# A nanobody against a Brucella UbiC transcription regulator-associated domain

The target is a UbiC transcription regulator-associated domain-containing protein from Brucella intermedia, possibly just one domain of it: MRRRLGLPEGEILVHMRAVHYGNGQPFQLEDRWVNLRASPELEKADFWQLNANEWLVRNAPYLRADLTFSAENANRRDARLLQTEPGQALLIMHRTTWNALGPITTARVAFQPGHLVSTEKAANRG

The starting binder is a nanobody (VHH): QVQLQESGGGLVQPGGSLRLSCAASGTISSSAVLGWYRQAPGKERELVASIKNPLQTMYAESVEGRFTISRDNVKNTLYLQMNSLKPEDTAMYYCRDITRDSWGQGTQVTVSS

Predicted structure:
Amino acid sequence: MRRRLGLPEGEILVHMRAVHYGNGQPFQLEDRWVNLRASPELEKADFWQLNANEWLVRNAPYLRADLTFSAENANRRDARLLQTEPGQALLIMHRTTWNALGPITTARVAFQPGHLVSTEKAANRG
Amino acid sequence: QVQLQESGGGLVQPGGSLRLSCAASGTISSSAVLGWYRQAPGKERELVASIKNPLQTMYAESVEGRFTISRDNVKNTLYLQMNSLKPEDTAMYYCRDITRDSWGQGTQVTVSS
């Protein structure tokens, strides 16, 4: 992870893992690396009450974000945590953010089978 | 008013294991975020691991795959299983209720060849 982000040896990385539930069902797995030097507020409990990405956006502003969507077959870990079968098609999102000091966080989010990401286009200028 | 007390530290050889415990004097909310921190001589205190529940954990890169954080809400106890210990793990280890910002007094872990 450190080499992927181009981080100096002196920076401290933490790895968060979370399973998020909706309606009693697991709907996403989050694997997130956070540079503690870029986010001094990370140790506060508040980001645990909400989505970590939402907390970081509010409390650690960024200059750049890269977002990649891909498809992967569920491995055994993802399938167990999402309560589905290995080999199921999953939507995967990778997100990395930077500020002036460098990388803040990078995350892999695996969504439950059948999850949709949609956009709604404005029909005209209203 | 709830007090935190660490135990389980000690001297161990490289490659060895220790299990730290942190007992609370009263009830800790099941929604509280709990954590372990460490401070080596001459260094700043750093986060080692934190947990809200078994499915929401965080680990420092330096301990990933070697340490496991867990909690028992019935016993109001936080644990840190430390495997494959290295000399650089030598530090005073502190339990913290992160949500309430309360700290234990610490337990010494020394890993020496």

Residues are numbered sequentially along each chain, with no antibody scheme. The site includes a target strand running from Leu13 to His20 and a neighboring stretch of helix and loop from Leu42 to Ala52. The binder's CDR2 lies along the strand, where Leu55, Thr57 and Tyr59 make backbone hydrogen bonds with the target's Val19, Arg17 and His15. Binder Glu61 continues the pattern at target Leu13 and forms a salt bridge with target Arg2. Binder Met58 rests among the target's Val14, Met16, Phe47 and Trp48.

Every structure and outcome here is a model's prediction, and none is a laboratory measurement. Each variant is made from, and compared with, the parent, meaning the best design so far.

## Ser50Arg, Leu55Glu, Tyr59His and Arg96Tyr

These four mutations together score level with the starting design, which remains the parent. In CDR2, Ser50 only grazes the target's Trp48, whereas Arg50 hydrogen-bonds to the target backbone at Glu43 and Ala45. Glu55 keeps the leucine's contacts and adds a hydrogen bond to target Tyr21, and His59 preserves the backbone bond to target His15. In CDR3, Tyr96 gives up a faint contact with target Glu43. The added hydrogen bonds bring no net benefit, perhaps because polar groups must shed water to form them.

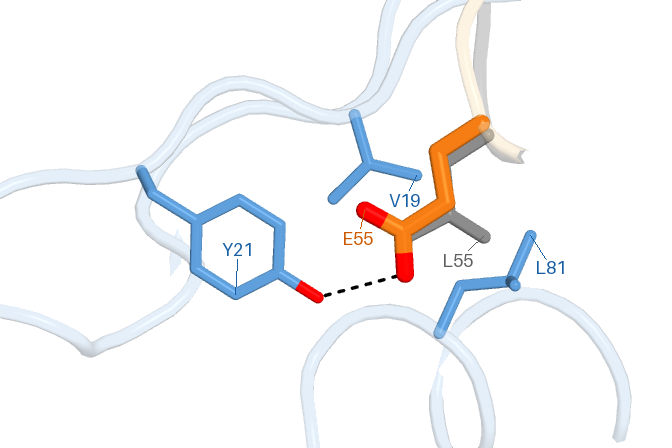
Leu55Glu beside target Val19, Tyr21 and Leu81, with the old side chain gray, the new one orange and target residues blue. The close-ups each come from a single predicted structure, whose polar contacts are dashed; only those that persist from model to model count as bonds in the text.

## Ser50Asp, Thr57Ile, Tyr59Val and Thr99Ser

This variant ranks lower and is dropped. The model cannot place it reliably on the target. In the parent, Thr57 and Tyr59 pair with the target strand through their backbones, while Ser50 and Thr99 hardly reach the target. Isoleucine and valine generally suit strands, so the old contacts offer no clear explanation.

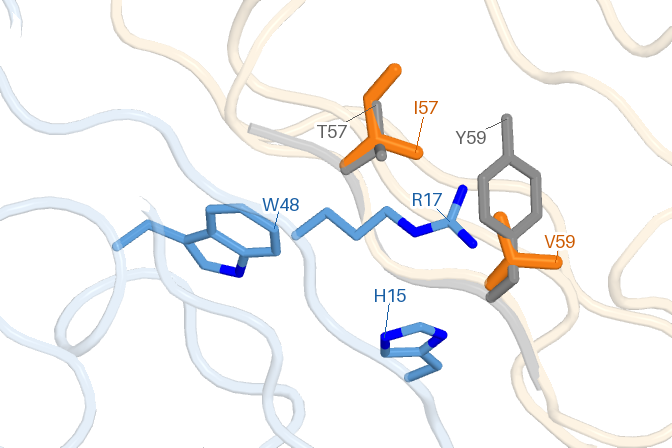
Thr57Ile and Tyr59Val near target His15, Arg17 and Trp48, with the variant laid onto the parent's pose.

## Thr57Glu

Thr57Glu alone is predicted to be harmless, but it does not displace the parent. A glutamate might be expected to attract the target's Arg17. Instead, the binder moves somewhat, position 57 loses its backbone bond to that arginine, and Glu57 finds no consistent partner. Binder Lys52 also lets go of target Trp48, losses that the unchanged ranking does not reflect.

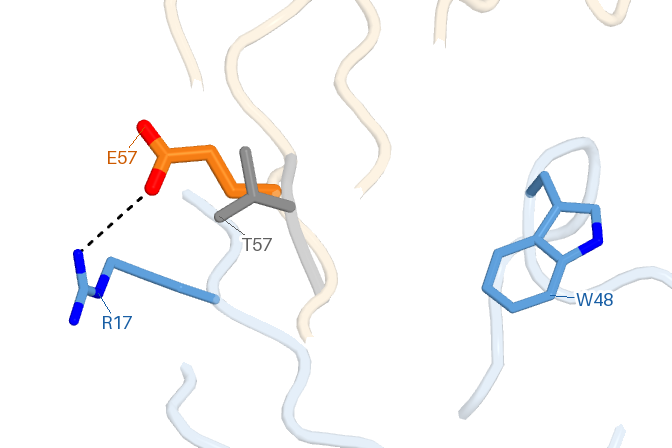
Thr57Glu with target Arg17 and Trp48.

## Gln56Trp, Met58Glu, Tyr59Glu and Ile98Met

The combination is a large predicted loss, with no dependable docking arrangement. The parent's Gln56 touches target Ala18, its Tyr59 pairs with target His15, and its Ile98 touches target Ala45. Met58Glu is a plausible culprit because it puts a charge where methionine meets a hydrophobic patch, although the four effects cannot be separated.

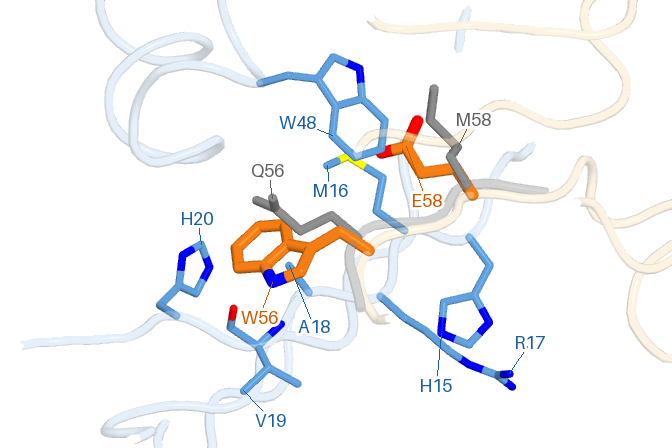
Gln56Trp and Met58Glu near target His15 to His20 and Trp48, with the variant laid onto the parent's pose.

## Ser50Asp

By itself, Ser50Asp ties with the parent and is not kept. The binder docks in another orientation, and Asp50 hydrogen-bonds to the target's Asn51 in place of serine's marginal contact with target Trp48. This mutation alone therefore does not reproduce the loss of the earlier variant that contained it.

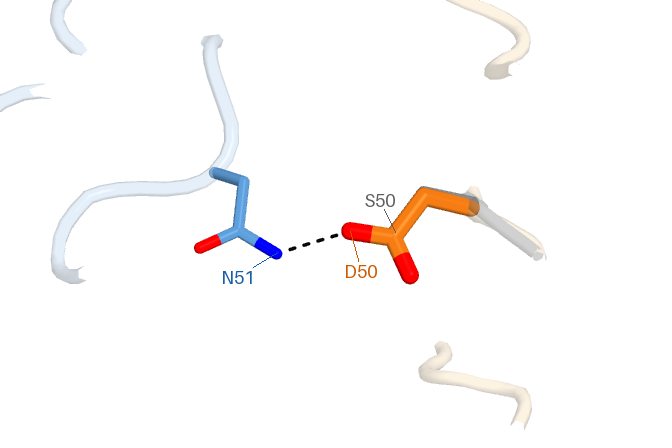
Ser50Asp and target Asn51, with the old binder laid onto the new pose.

## Met58Tyr

Met58Tyr scores far below the parent, and its placement becomes uncertain. Methionine is flexible and can mold itself to the target's Val14, Met16, Phe47 and Trp48. A rigid ring tipped with a hydroxyl probably fits that space poorly.

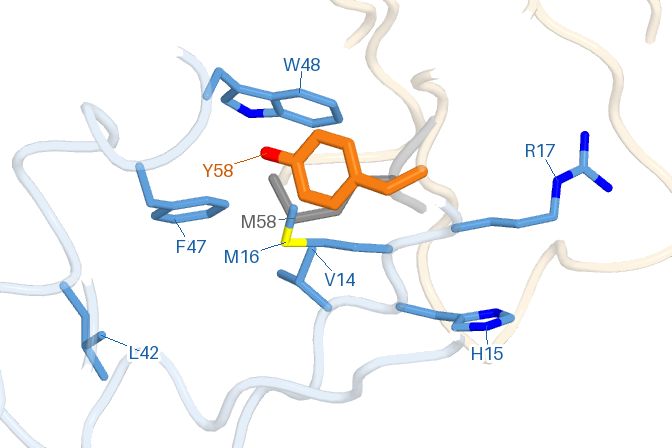
Met58Tyr among target Val14 to Arg17, Leu42, Phe47 and Trp48.

## Ser50Pro

Ser50Pro is predicted to be very harmful, and no credible complex emerges. Serine's slight contact with target Trp48 seems too small to account for that. Proline removes a backbone NH and restricts the chain, so it may distort the start of CDR2 in a way that arginine and aspartate do not.

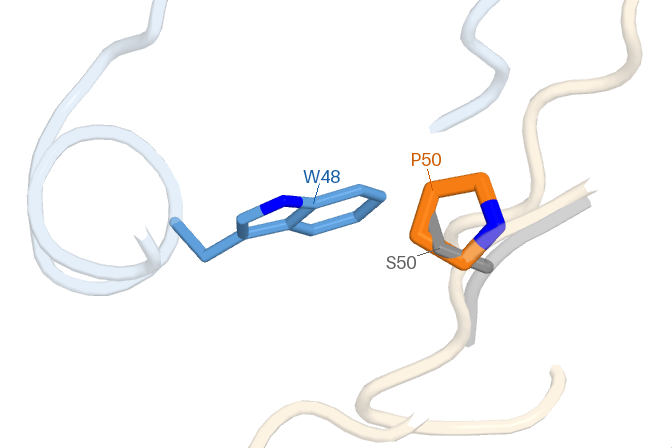
Ser50Pro near target Trp48, with the variant laid onto the parent's pose.

## Tyr59Asn

With Tyr59Asn, the ranking is essentially unchanged and the parent stays. The binder moves a little, yet Asn59 makes the same backbone bond to target His15 as tyrosine and histidine do. The position appears to contribute mainly through its backbone.

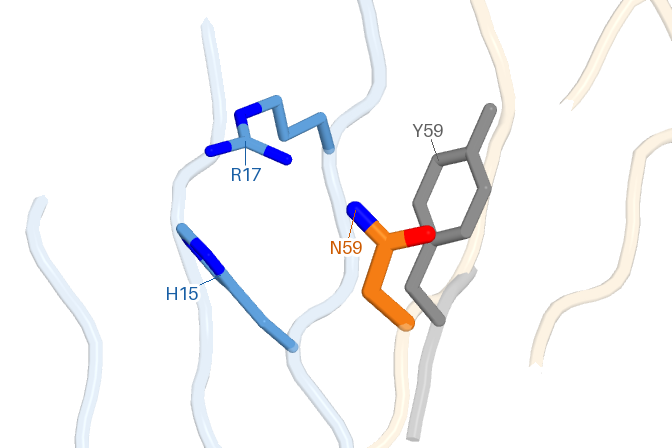
Tyr59Asn beside target His15 and Arg17.

## Ser31Arg, Ala32Ser, Gln56Tyr and Thr57Glu

This set is a large predicted gain and becomes the parent, with all four mutations carried forward. Gln56 touches only the target's Ala18, but Tyr56 also lies against His20, Glu30, Phe47 and Ala52, hydrogen-bonding to Glu30 and the Ala52 backbone. Tyrosine suits such a mixed site, offering a ring to the nonpolar surfaces and a hydroxyl to the polar groups.

Binder Glu57 now holds target Arg17 by both a backbone bond and a salt bridge. In CDR1, Arg31 leans on target Trp48, which serine does not reach, while position 32 stays out of contact. As the binder resettles, its Val33 and Lys52 leave Trp48 for the target's Asp46 and Leu42 backbone, respectively, and its framework Tyr37 bonds to target Glu43. No single mutation can take the credit, and Thr57Glu alone is neutral.

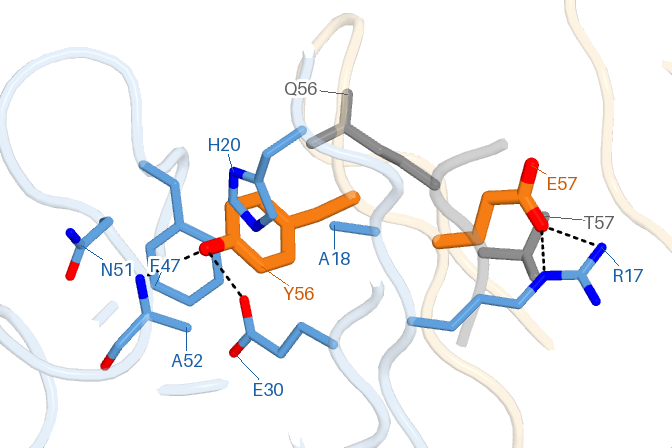
Gln56Tyr and Thr57Glu with target Arg17, Ala18, His20, Glu30, Phe47, Asn51 and Ala52.

## Arg31Ser, Val33Ile, Lys52Ala and Leu55Asn

The variant is inferior by the score to the new parent. The parent's Lys52 hydrogen-bonds to the target backbone at Leu42, Glu43 and Ala45, which alanine's methyl group cannot do. Ser31 also gives up target Trp48. The binder docks differently, with Ile33 against target Phe47 and Asn55 bonded to target Asn23. These new contacts seem to be a poor trade for the old ones.

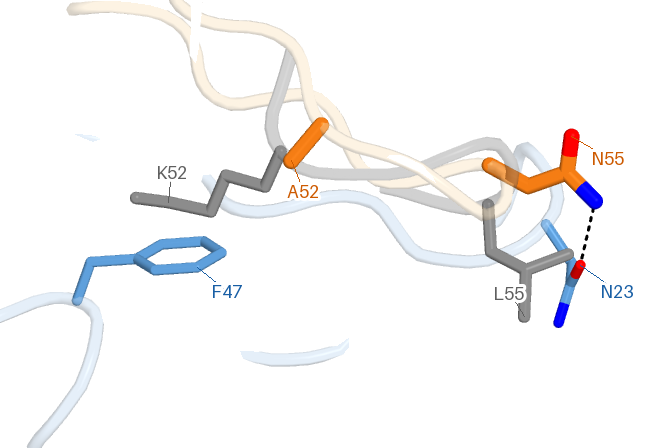
Lys52Ala and Leu55Asn with target Asn23 and Phe47, the old binder laid onto the new pose.

## Val33Ile

Val33Ile alone scores on a par with the parent and is not adopted. Isoleucine keeps valine's contact with target Asp46 and extends to target Lys44. There is apparently room for the extra carbon, but little reward for placing it beside charged residues.

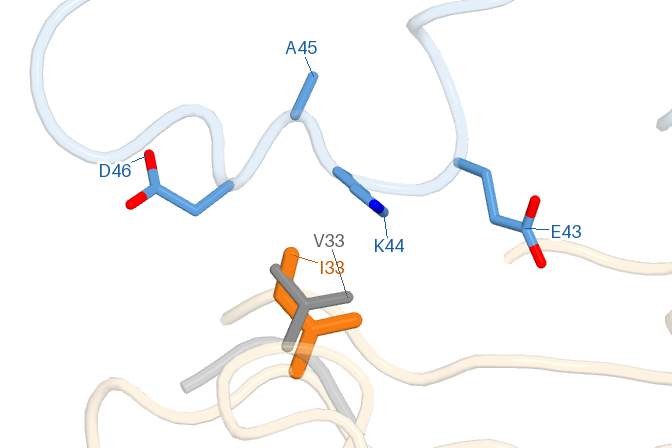
Val33Ile beside target Glu43 to Asp46.

## Tyr56His

Tyr56His ranks below the parent. The binder takes up another orientation, in which His56 hydrogen-bonds to the target's His20 and touches Phe27 and Leu50. The bonds to target Glu30 and Ala52 are gone, suggesting that the shorter side chain cannot span the site that tyrosine fills.

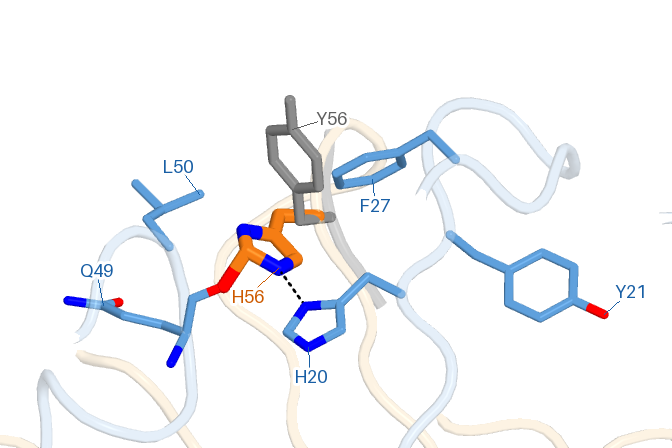
Tyr56His with target His20, Tyr21, Phe27, Gln49 and Leu50, the old binder laid onto the new pose.

## Arg31Lys

Arg31Lys is a large predicted loss, leaving the model unsure where the binder sits. The charge is conserved, so shape may be what matters. Arginine's flat guanidinium group can lie against an aromatic ring such as target Trp48, and lysine has no equivalent surface. Still, one contact only partly explains so large a drop.

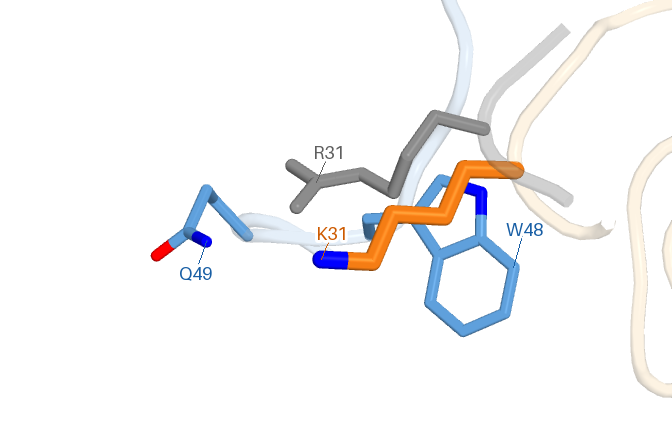
Arg31Lys near target Trp48 and Gln49, with the variant laid onto the parent's pose.

## Arg31Ser, Val33Ile, Asn53Ser and Leu55Asn

Together these score far below the parent. Binder Arg31 and Asn53 both contact target Trp48 in the parent, and Asn53 also bonds to the target backbone at Asp46 and Phe47. Neither serine keeps a contact, and Ile33 only brushes the target. Binder Lys52, though unmutated, exchanges its backbone bonds for a salt bridge with target Asp46. Asn55 pairs with target Val19, but this seems not to offset the weaker predicted hold on the loop.

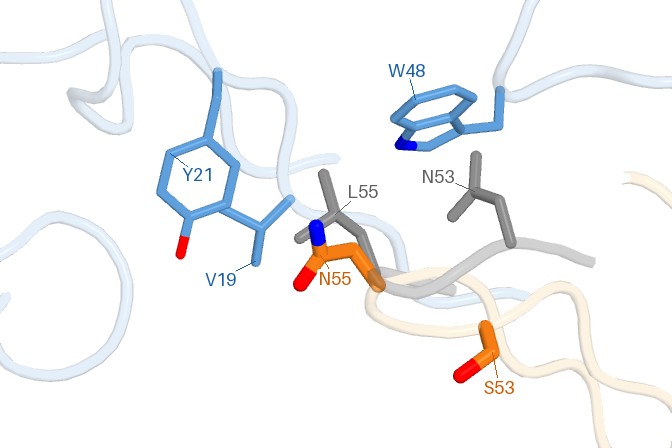
Leu55Asn and Asn53Ser with target Val19, Tyr21 and Trp48, the old binder laid onto the new pose.

## Tyr56Trp

Tyr56Trp is predicted to be very harmful, and the docking becomes unreliable. Tryptophan is bulkier and lacks the hydroxyl, so it probably cannot reproduce tyrosine's fit or its bonds to target Glu30 and Ala52. Taken with the histidine result, this suggests that an aromatic ring alone is not enough.

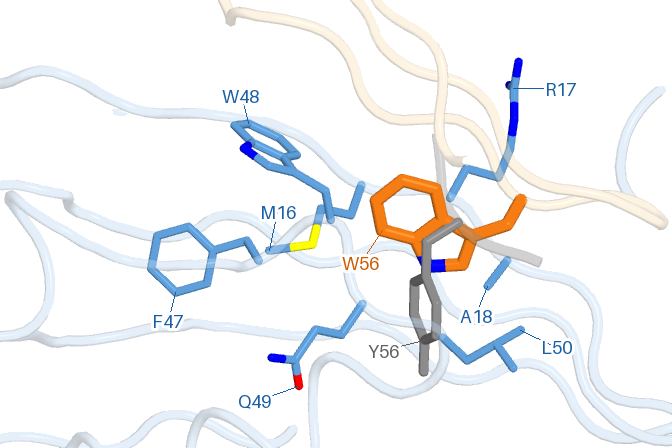
Tyr56Trp among target Met16 to Ala18 and Phe47 to Leu50.

## Met58Tyr in the Tyr56 parent

Met58Tyr ranks far lower in this background too, again without a trustworthy placement. Here methionine sits against the target's Val14, Met16 and Leu42. Its neighbors have partly changed, but the patch still appears to favor a flexible, nonpolar side chain.

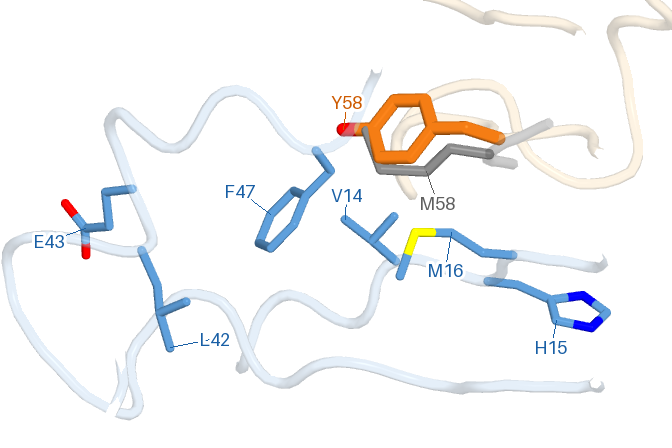
Met58Tyr with target Val14 to Met16, Leu42, Glu43 and Phe47.

## Pro54Gly

Pro54Gly is superior by the score and becomes the parent. Glycine gives up proline's contact with target Trp48, and binder Asn53 loses its bond to the target's Asp46 backbone, while binder Leu55 settles against target Ala18. Those changes do not obviously add up to a gain. Glycine may let CDR2 turn with less strain.

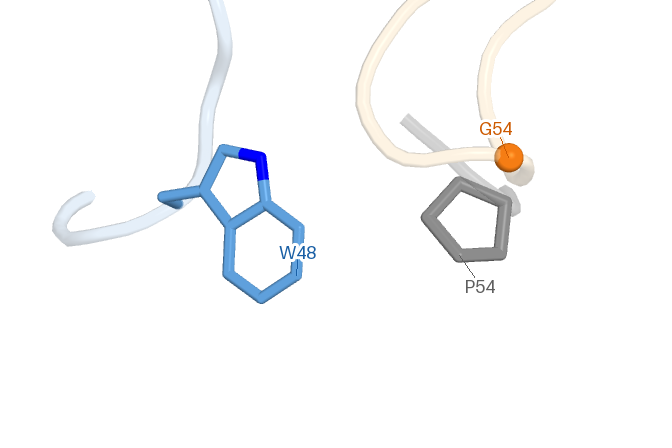
Pro54Gly beside target Trp48.

## Arg31Thr, Leu55Trp, Tyr56Lys and Met58Ala

This variant is far inferior by the score, and the model finds no convincing position for it. It replaces the side chains that meet the target's Trp48, Ala18, Glu30 and hydrophobic patch all at once. Lys56 could in principle pair with target Glu30 but offers no ring, and Ala58 probably leaves a gap. The individual costs are unknown.

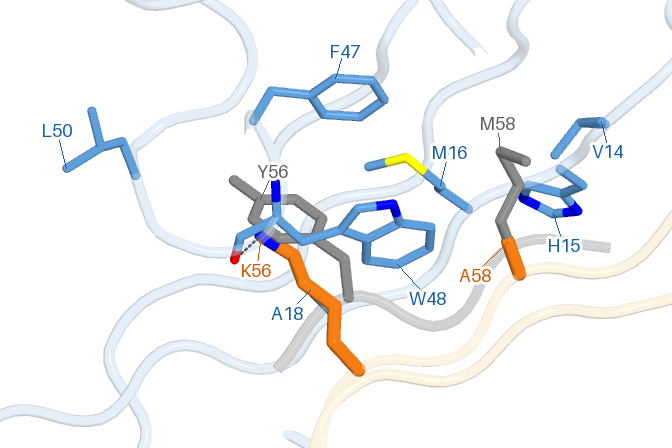
Tyr56Lys and Met58Ala with target Val14 to Met16, Ala18, Phe47, Trp48 and Leu50.

## Leu55Ala, Tyr56Arg, Met58Ile and Ile98Arg

These mutations amount to a large predicted loss and are dropped. The binder docks in a different way, with Ala55, Arg56 and Ile58 meeting the target's Asn23, Phe27 and His20, respectively. Arg98 has no lasting contact, whereas isoleucine rests against target Glu43 and Lys44. Changing positions 56 and 58 together may remove what keeps CDR2 in register with the strand.

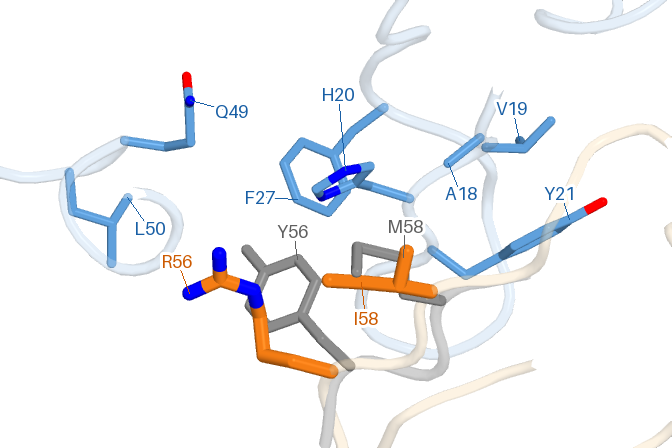
Tyr56Arg and Met58Ile with target Ala18 to Tyr21, Phe27, Gln49 and Leu50, the old binder laid onto the new pose.

## The final design

The best design is the Pro54Gly variant, which also carries Ser31Arg, Ala32Ser, Gln56Tyr and Thr57Glu: QVQLQESGGGLVQPGGSLRLSCAASGTISSRSVLGWYRQAPGKERELVASIKNGLYEMYAESVEGRFTISRDNVKNTLYLQMNSLKPEDTAMYYCRDITRDSWGQGTQVTVSS

It ranks far above the starting design, and its interface is predicted with confidence.

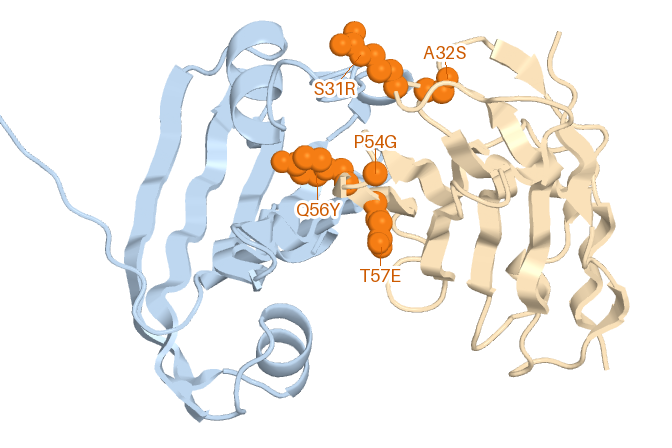
The final complex, with the target pale blue, the binder pale orange and side chains that differ from the start as orange spheres.

## What the target wants from a binder

The predictions favor a binder that pairs with the target strand through the backbones of positions 57, 59 and 61, and anchors that pairing with well-fitted side chains. Tyrosine is preferred at 56, where it touches target Ala18 and Phe47 and bonds to Glu30 and Ala52. Position 58 favors methionine against target Val14, Met16 and Leu42. Binder Glu57 and Glu61 complement target Arg17 and Arg2, although neither salt bridge is shown to help on its own.

On the loop side, the predictions favor arginine at 31 against target Trp48 and glycine over proline at 54. Binder Lys52 and Asn53 supply hydrogen bonds to the target backbone and look worth keeping, though they are only changed alongside other residues. Binder Tyr37, Arg96 and Ile98 gather around target Glu43.

Positions 33 and 59 appear tolerant, at least of the single mutations tried. The changes predicted to be harmful by themselves, and so best avoided, are lysine at 31, proline at 50, histidine or tryptophan at 56, and tyrosine at 58.